Mutating a nanobody against a PIN domain protein

The target is a PIN domain-containing protein from Pseudomonadota, or possibly one domain of it. Its sequence is: MITVFLDSNVLISALIGSAHSAPVVLVDWLASSPAVALITGRCCIQEAEKNLARKLPQALPLWQQFVNASDIHIVPCPRKSITGINAKDAAIVAAAVSASATHFVTGDKRLLAEMRAAKSKLPRALTPREMLEALLAQG

The binder is a nanobody (VHH) that starts as: QVQLQESGGGLVQAGGSLRLSCAASGSISSFIVVGWYRQAPGKQREFVAISLNARTLNAGSVKGRFTISRDNAKNTVYLQMNSLEPEDTAVYYCNVQNLDSDYWGQGTQVTVSA

This is the structural model for those sequences.
């Protein structure tokens, strides 16, 4: 079972991106696969919704449909620090760890670098494209 | 600066069809959200249909009857309106939105007679 945790920026990209972009393909094609579970944190949902309300309010009705219709499981975001991870991202990474995610997908290059360098046992950090390529190579 | 101009409105009998067009003076392919909204007399403006690159949503009141589309080569957004009802009578506006911009058309009247 591959459990893929999606960061808030990936959720936004999956909503607004083109049909062949990696975030859209990852969410739309892999959401129904029995070999892959897509998850995100409640804090990621809240962050994405807040950003959309501020910057793209006309997208909010579609965001609600997207969240309701997707097979992305929402997990709690614990208040924990993670060694090597900036405090602003600690709750998101902790949510992925607590949910036993195997992979963590983000477009945030700083967070990717921090997770890859961390000494803690963390999910494998990937961009959306890297995650899609990894899944397709296994198939 | 982008200017939007709606056309295709008019008077139609219930059960009929109309196709609205919204011509843009510039490229629409760079906009994240395109949409159609309507305002009936004495009511607030409401969304009718919105489209992102890979996703669309219709308001519940028009579900299955209206279809939004766009032709990026012609810089035009469309609304196909089928099975029209008198309650669809309103001024219809097109809208395009990006992170730094929000443009509205002047509106086109649609009147559906019983």
């Amino acid at each position: 079972m591959i459990t893929v945790f999606l960061d808030s920026n990936v959720l936004i990209s999956a909503l607004i991106g083109s049909a062949h972009s990696a975030p859209v393909v990852l969410v739309d094609w892999l959401a129904s696969s029995p070999a892959v579970a897509l998850i995100t944190g409640r804090c990621c949902i809240q962050e994405a919704e807040k950003n959309l309300a501020r910057k793209l309010p006309q997208a909010l009705p579609l965001w609600q449909q997207f969240v309701n219709a997707s097979d992305i499981h929402i997990v709690p975001c614990p208040r924990k620090s993670i060694t090597g991870i900036n405090a602003k991202d600690a709750a998101i990474v902790a949510a992925a760890v607590s949910a036993s995610a195997t992979h963590f997908v983000t477009g945030d290059k700083r967070l990717l670098a921090e997770m890859r360098a961390a000494k803690s046992k963390l999910p494998r950090a990937l961009t959306p494209r890297e995650m899609l390529e990894a899944l397709l190579a296994q198939g | 600066q982008v200017q939007l101009q709606e056309s295709g409105g008019g008077l139609v009998q219930a059960g009929g069809s109309l196709r609205l067009s919204c011509a843009a003076s510039g490229s629409i392919s760079s906009f994240i959200v395109v949409g159609w909204y309507r305002q009936a007399p004495g009511k607030q403006r409401e969304f009718v249909a919105i489209s992102l690159n890979a996703r669309t949503l219709n308001a519940g009141s028009v579900k299955g009857r209206f279809t939004i589309s766009r032709d990026n080569a012609k810089n035009t957004v469309y609304l196909q309106m089928n099975s029209l009802e008198p309650e669809d009578t309103a001024v219809y506006y097109c809208n395009v939105q990006n992170l730094d911009s929000d443009y509205w058309g002047q509106g086109t009247q649609v009147t559906v007679s019983a």

The site is mostly helical. It includes the target's nonpolar L15, I16, L56, P61 and L62, along with its polar or charged D28, K55, Q58 and Q65. Numbering is sequential along each chain and follows no antibody scheme.

All structures and binding changes here are computed, with nothing measured in a lab. Each design is made from, and compared with, the best one so far, called the parent.

Problem: The binder's L57, in CDR2, lies against target P61, L62 and Q65, while its N95, in CDR3, grazes target Q58. Is L57->S with N95->D a good idea or a bad idea for binding?

Solution: A bad idea, as predicted binding drops. Serine keeps target L62 and hydrogen-bonds to Q65 but loses P61, and the aspartate still only grazes Q58. Either mutation could be responsible.

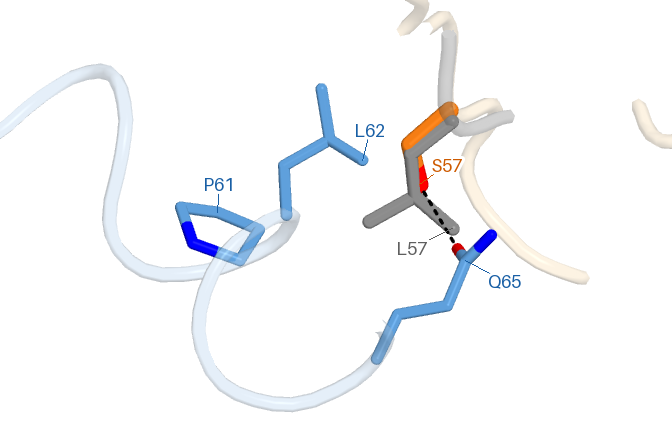
L57->S beside target P61, L62 and Q65, with the old side chain gray, the new one orange and target residues blue. Only one of the repeated predictions is pictured each time, with dashes for its possible hydrogen bonds; the text follows the consensus of the predictions, so the two can differ.

Problem: In CDR2, R55 hydrogen-bonds to the target backbone at A14 and L15, rests against L15, L62 and F66, and forms a salt bridge with D28. Is R55->G likely to strengthen binding?

Solution: No, it is predicted to weaken it greatly. The binder can no longer be placed reliably on the target. Glycine removes both a charged hydrogen-bonding tip and a long packing stem, which probably costs an anchor.

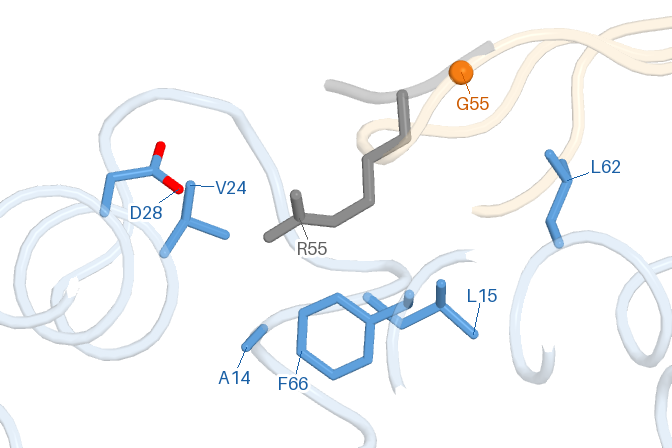
R55->G with target A14, L15, D28, L62 and F66.

Problem: Does R55->Y, replacing that same arginine between the target's L15, D28 and F66, do anything to binding at all?

Solution: Yes, it weakens modelled binding. Tyrosine meets target L15, L62, Q65 and F66 but makes neither the salt bridge nor arginine's hydrogen bonds. The binder's N53 gains bonds to the target backbone, yet these and the ring's packing apparently fail to compensate.

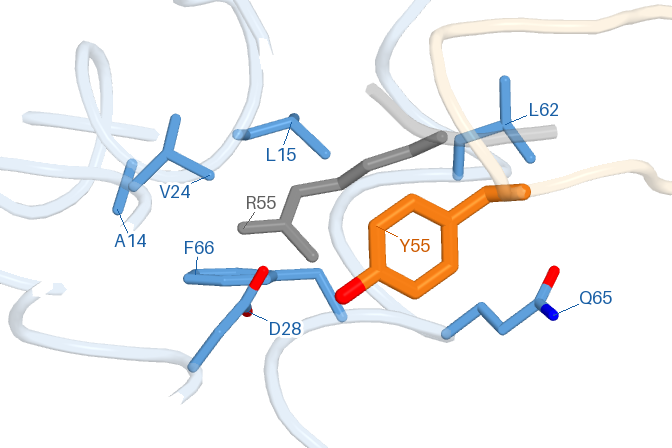
R55->Y with target L15, D28, L62, Q65 and F66.

Problem: Q97, in CDR3, touches target L56 and Q58 and hydrogen-bonds to the latter's backbone. In what direction, if any, would Q97->A move binding?

Solution: Upward, by prediction, and this design becomes the parent. Alanine touches only target Q58, and the binder's R55 loses its salt bridge. However, binder V33 reaches target L56, and binder N53 and D100 bond to the target backbone at G17 and K55, respectively. A smaller side chain may let the loops settle more comfortably.

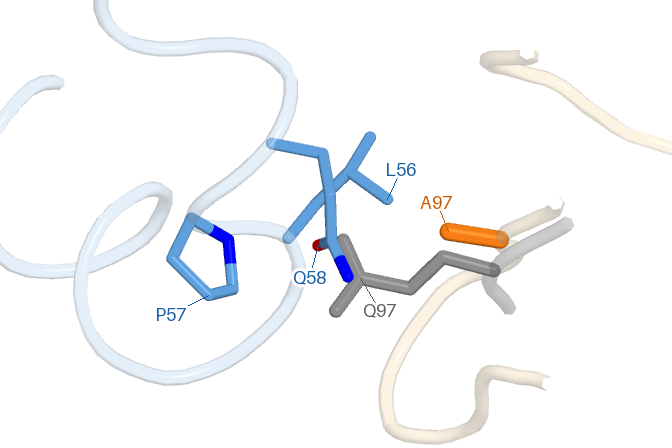
Q97->A with target L56, P57 and Q58.

Problem: The binder's L57 now rests on target P61 and L62, and its N95 hydrogen-bonds to target Q58. L57->K with N95->V: good idea or bad?

Solution: Neither, really. Predicted binding holds steady, and the parent stays. Lysine keeps both contacts, plausibly through its hydrocarbon stem. Valine gives up the hydrogen bond, while binder Y37 gains a contact with target Q58. The effects may be small or may cancel.

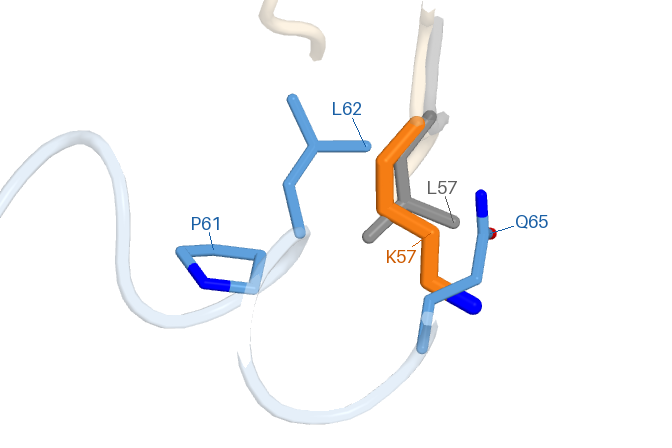
L57->K with target P61, L62 and Q65.

Problem: I32, in CDR1, sits against the target's I16 and L56. Is I32->G likely to strengthen binding?

Solution: No, computed binding falls sharply. Glycine holds no lasting contact with the target, and the neighboring binder V33 loses target Q58. Although the binder's R55 regains its salt bridge, uncovering two nonpolar target residues seems to cost much more.

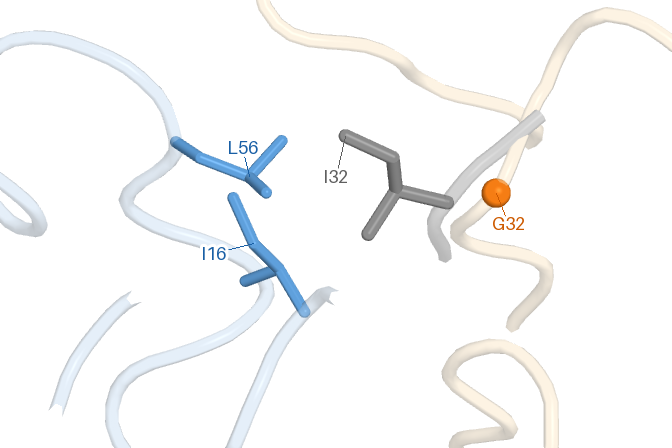
I32->G with target I16 and L56.

Problem: I50, in CDR2, leans on target P61 and L62. Does I50->F do anything to binding?

Solution: Yes, it severely weakens predicted binding. No dependable arrangement of the complex emerges, so there are no new contacts to read. Phenylalanine is also hydrophobic, but its rigid ring may not fit the space.

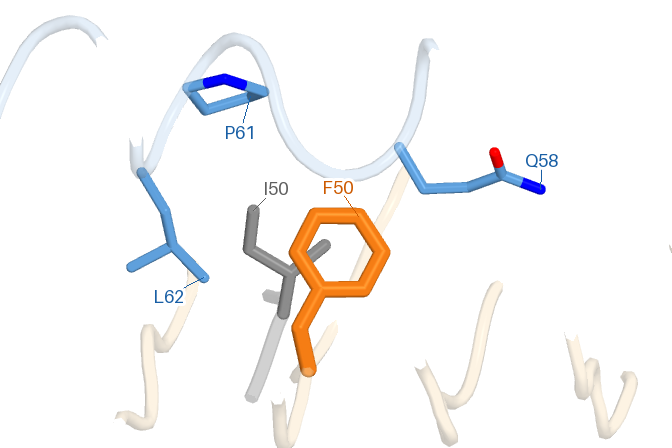
I50->F with target Q58, P61 and L62.

Problem: The parent still has L57 against target P61 and L62. Which way, if any, would L57->G move binding?

Solution: Upward in the prediction, so the mutation is carried forward. Glycine only brushes target L62 and Q65. Nearby, binder A54 regains target A19, and binder R55 recovers target D28 and F66, though three hydrogen bonds disappear across the interface. Glycine's flexibility may help CDR2 seat itself.

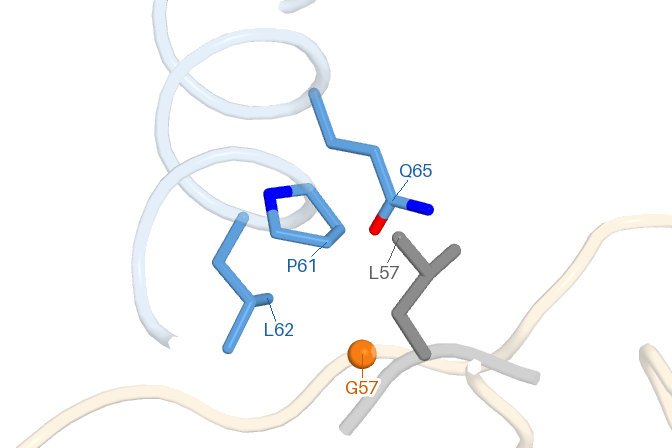
L57->G with target P61, L62 and Q65.

Problem: The binder's L52, in CDR2, nestles among target L15, I16 and L62. Is L52->I a good or a bad idea?

Solution: A bad one, since modelled affinity drops. Isoleucine keeps all three partners and adds target A59, so the contacts do not explain the loss. Leucine's particular shape may simply fit better.

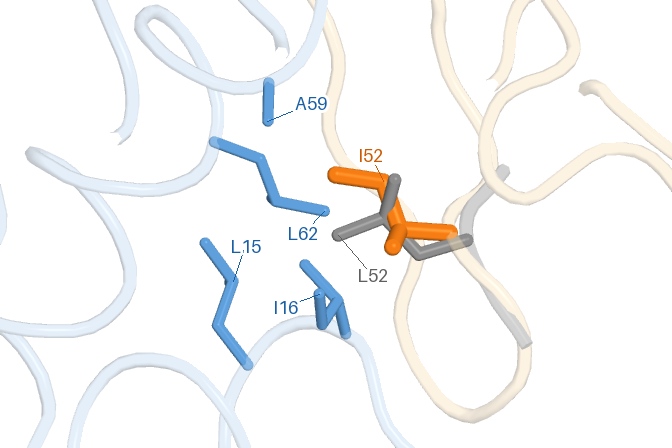
Binder L52->I with target L15, I16, A59 and L62.

Problem: The binder's R55 now engages target A14, L15, D28 and F66, while N98 in CDR3 skims target K55 and L56. Is R55->I with N98->W likely to strengthen binding?

Solution: No, binding is expected to be much weaker, and the complex has no trustworthy geometry. Losing arginine is a plausible cause, given its earlier replacements, but the bulky tryptophan could contribute.

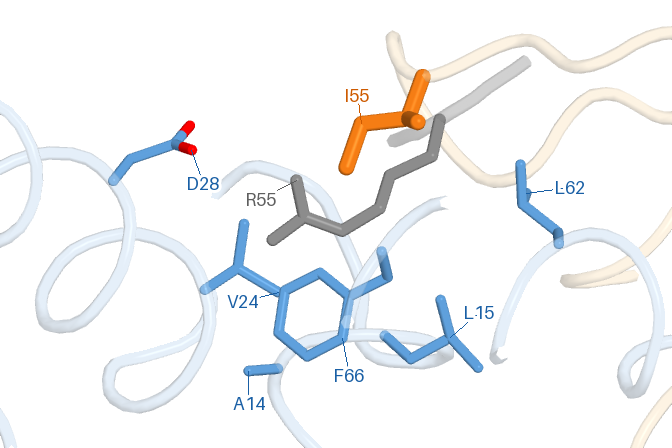
R55->I with target A14, L15, D28 and F66.

Problem: At the same two binder positions, with the same starting contacts, does R55->N with N98->V do anything?

Solution: Yes, it greatly weakens computed binding. Asparagine touches only target L62, valine still just skims K55 and L56, and binder N53 loses its bond to target I16. Asparagine is uncharged and probably too short to stand in for arginine, although valine's share is unknown.

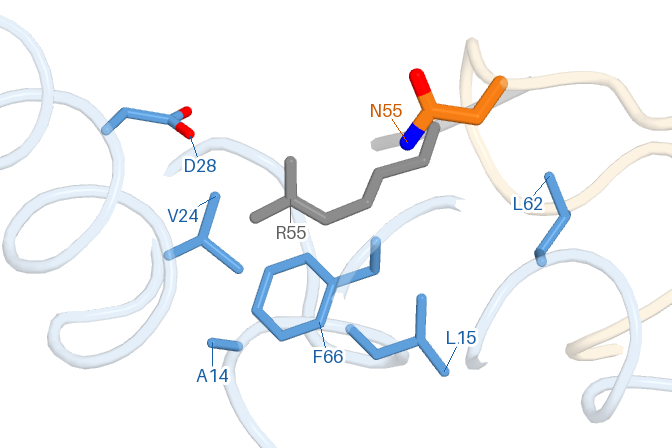
R55->N with target A14, L15, D28, L62 and F66.

Problem: In CDR3, L99 touches target L56, and D102 hydrogen-bonds to target Q58. In what direction, if any, would L99->W with D102->S move binding?

Solution: Upward, as modelled, and both mutations join the parent. Tryptophan spreads over the target's I12, I16, L52, K55 and L56, serine keeps the bond to Q58, and binder D100 pairs backbone to backbone with target K55. Broader nonpolar burial is a likely reason, but neither mutation is tested alone.

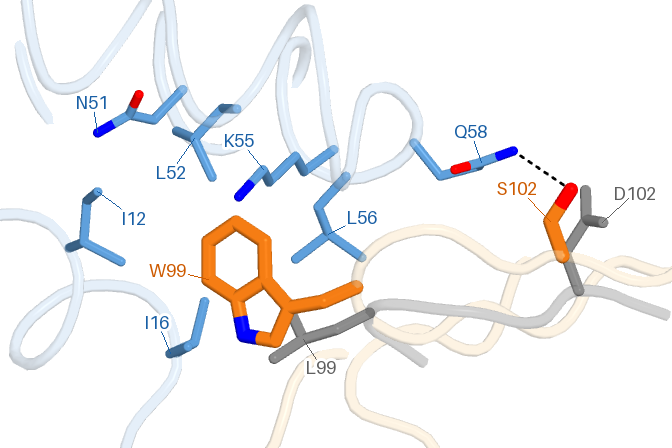
L99->W and D102->S with target I12, I16, L52, K55, L56 and Q58.

Problem: The binder's N58, in CDR2, hydrogen-bonds through its backbone to target Q65. N58->D: good idea or bad?

Solution: Neither. Predicted binding is about the same, and the mutation is not kept. The bond survives, presumably because it does not depend on the side chain.

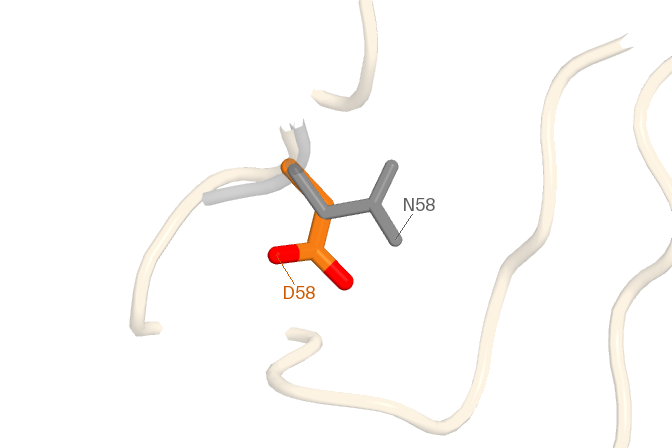
N58->D on the binder, with no target residue near enough to draw.

Problem: The binder's L52 still lies among target L15, I16 and L62. Is L52->F likely to strengthen binding?

Solution: No, it is predicted to weaken it. Phenylalanine keeps those contacts and reaches target A59, which binder V33 loses. As with isoleucine, an extra partner brings no benefit, suggesting that shape matters here.

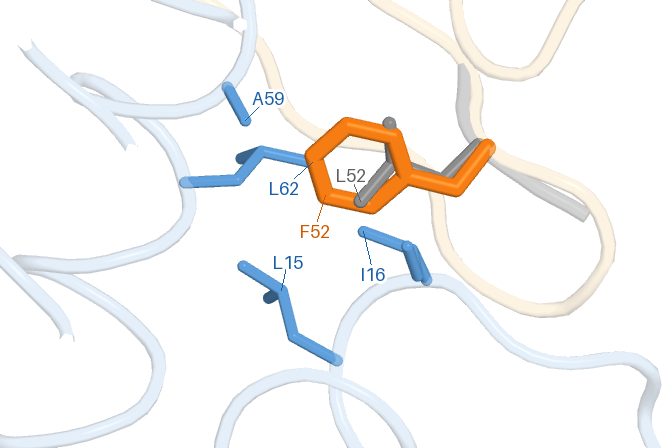
Binder L52->F with target L15, I16, A59 and L62.

Problem: The binder's G57 brushes target L62 and Q65, and its W99 covers target I12, I16, L52, K55 and L56. Does G57->W with W99->E do anything to binding?

Solution: Yes, modelled binding becomes far weaker. The new tryptophan presses on target L62 and Q65, while glutamate keeps only K55. A carboxylate probably suits this largely nonpolar patch poorly. CDR2 also loses two hydrogen bonds to the target, so bulk at position 57 may share the blame.

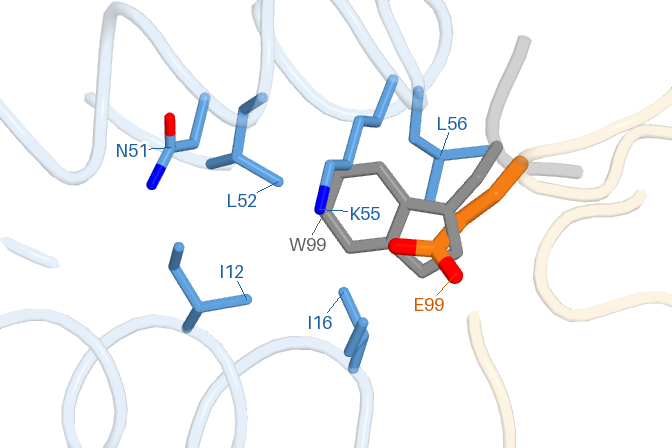
W99->E with target I12, I16, L52, K55 and L56.

Problem: The binder's I50 remains against target P61 and L62. In what direction, if any, would I50->M move binding?

Solution: In no direction. Predicted binding stays put, and so does the parent. Methionine keeps both contacts and adds target Q58 and A59, while binder R55 loses its bond to target L15. A flexible chain may adapt where phenylalanine's ring cannot.

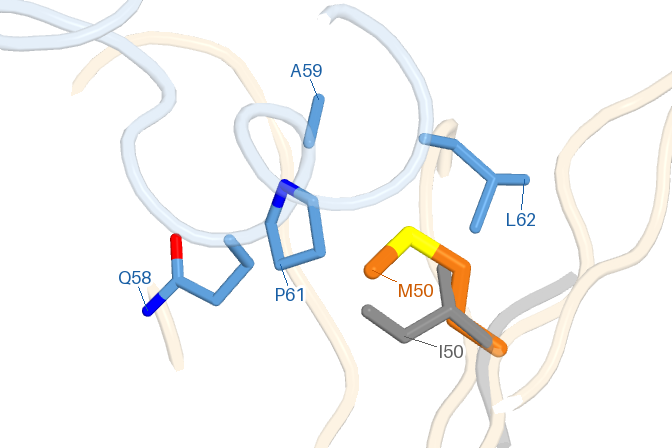
I50->M with target Q58, A59, P61 and L62.

The best design carries L57->G, Q97->A, L99->W and D102->S. It is predicted to bind far better than the start, with a confidently modelled interface. Its sequence is: QVQLQESGGGLVQAGGSLRLSCAASGSISSFIVVGWYRQAPGKQREFVAISLNARTGNAGSVKGRFTISRDNAKNTVYLQMNSLEPEDTAVYYCNVANWDSSYWGQGTQVTVSA

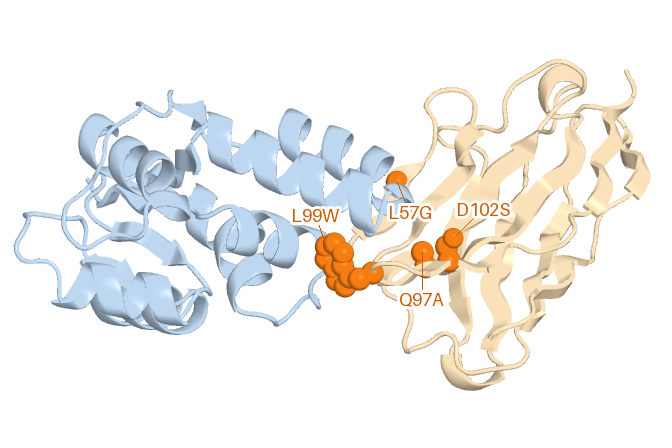
The final complex, with the target pale blue, the binder pale orange and side chains that differ from the start as orange spheres.

The predictions favor a binder that covers the target's nonpolar surface with well-fitting side chains: isoleucine at 32 against target I16 and L56, isoleucine or methionine at 50 against target P61 and L62, and leucine at 52 against target L15, I16 and L62. They favor arginine at 55, which can reach both the target backbone and D28, and small residues at 57 and 97, specifically glycine and alanine. Tryptophan at 99, together with serine at 102, is also preferred.

On the binder, the same predictions argue against replacing R55, stripping I32 of its side chain, putting phenylalanine at 50 or 52 or isoleucine at 52, and combining tryptophan at 57 with glutamate at 99. Fit appears to matter more here than the number of target residues touched.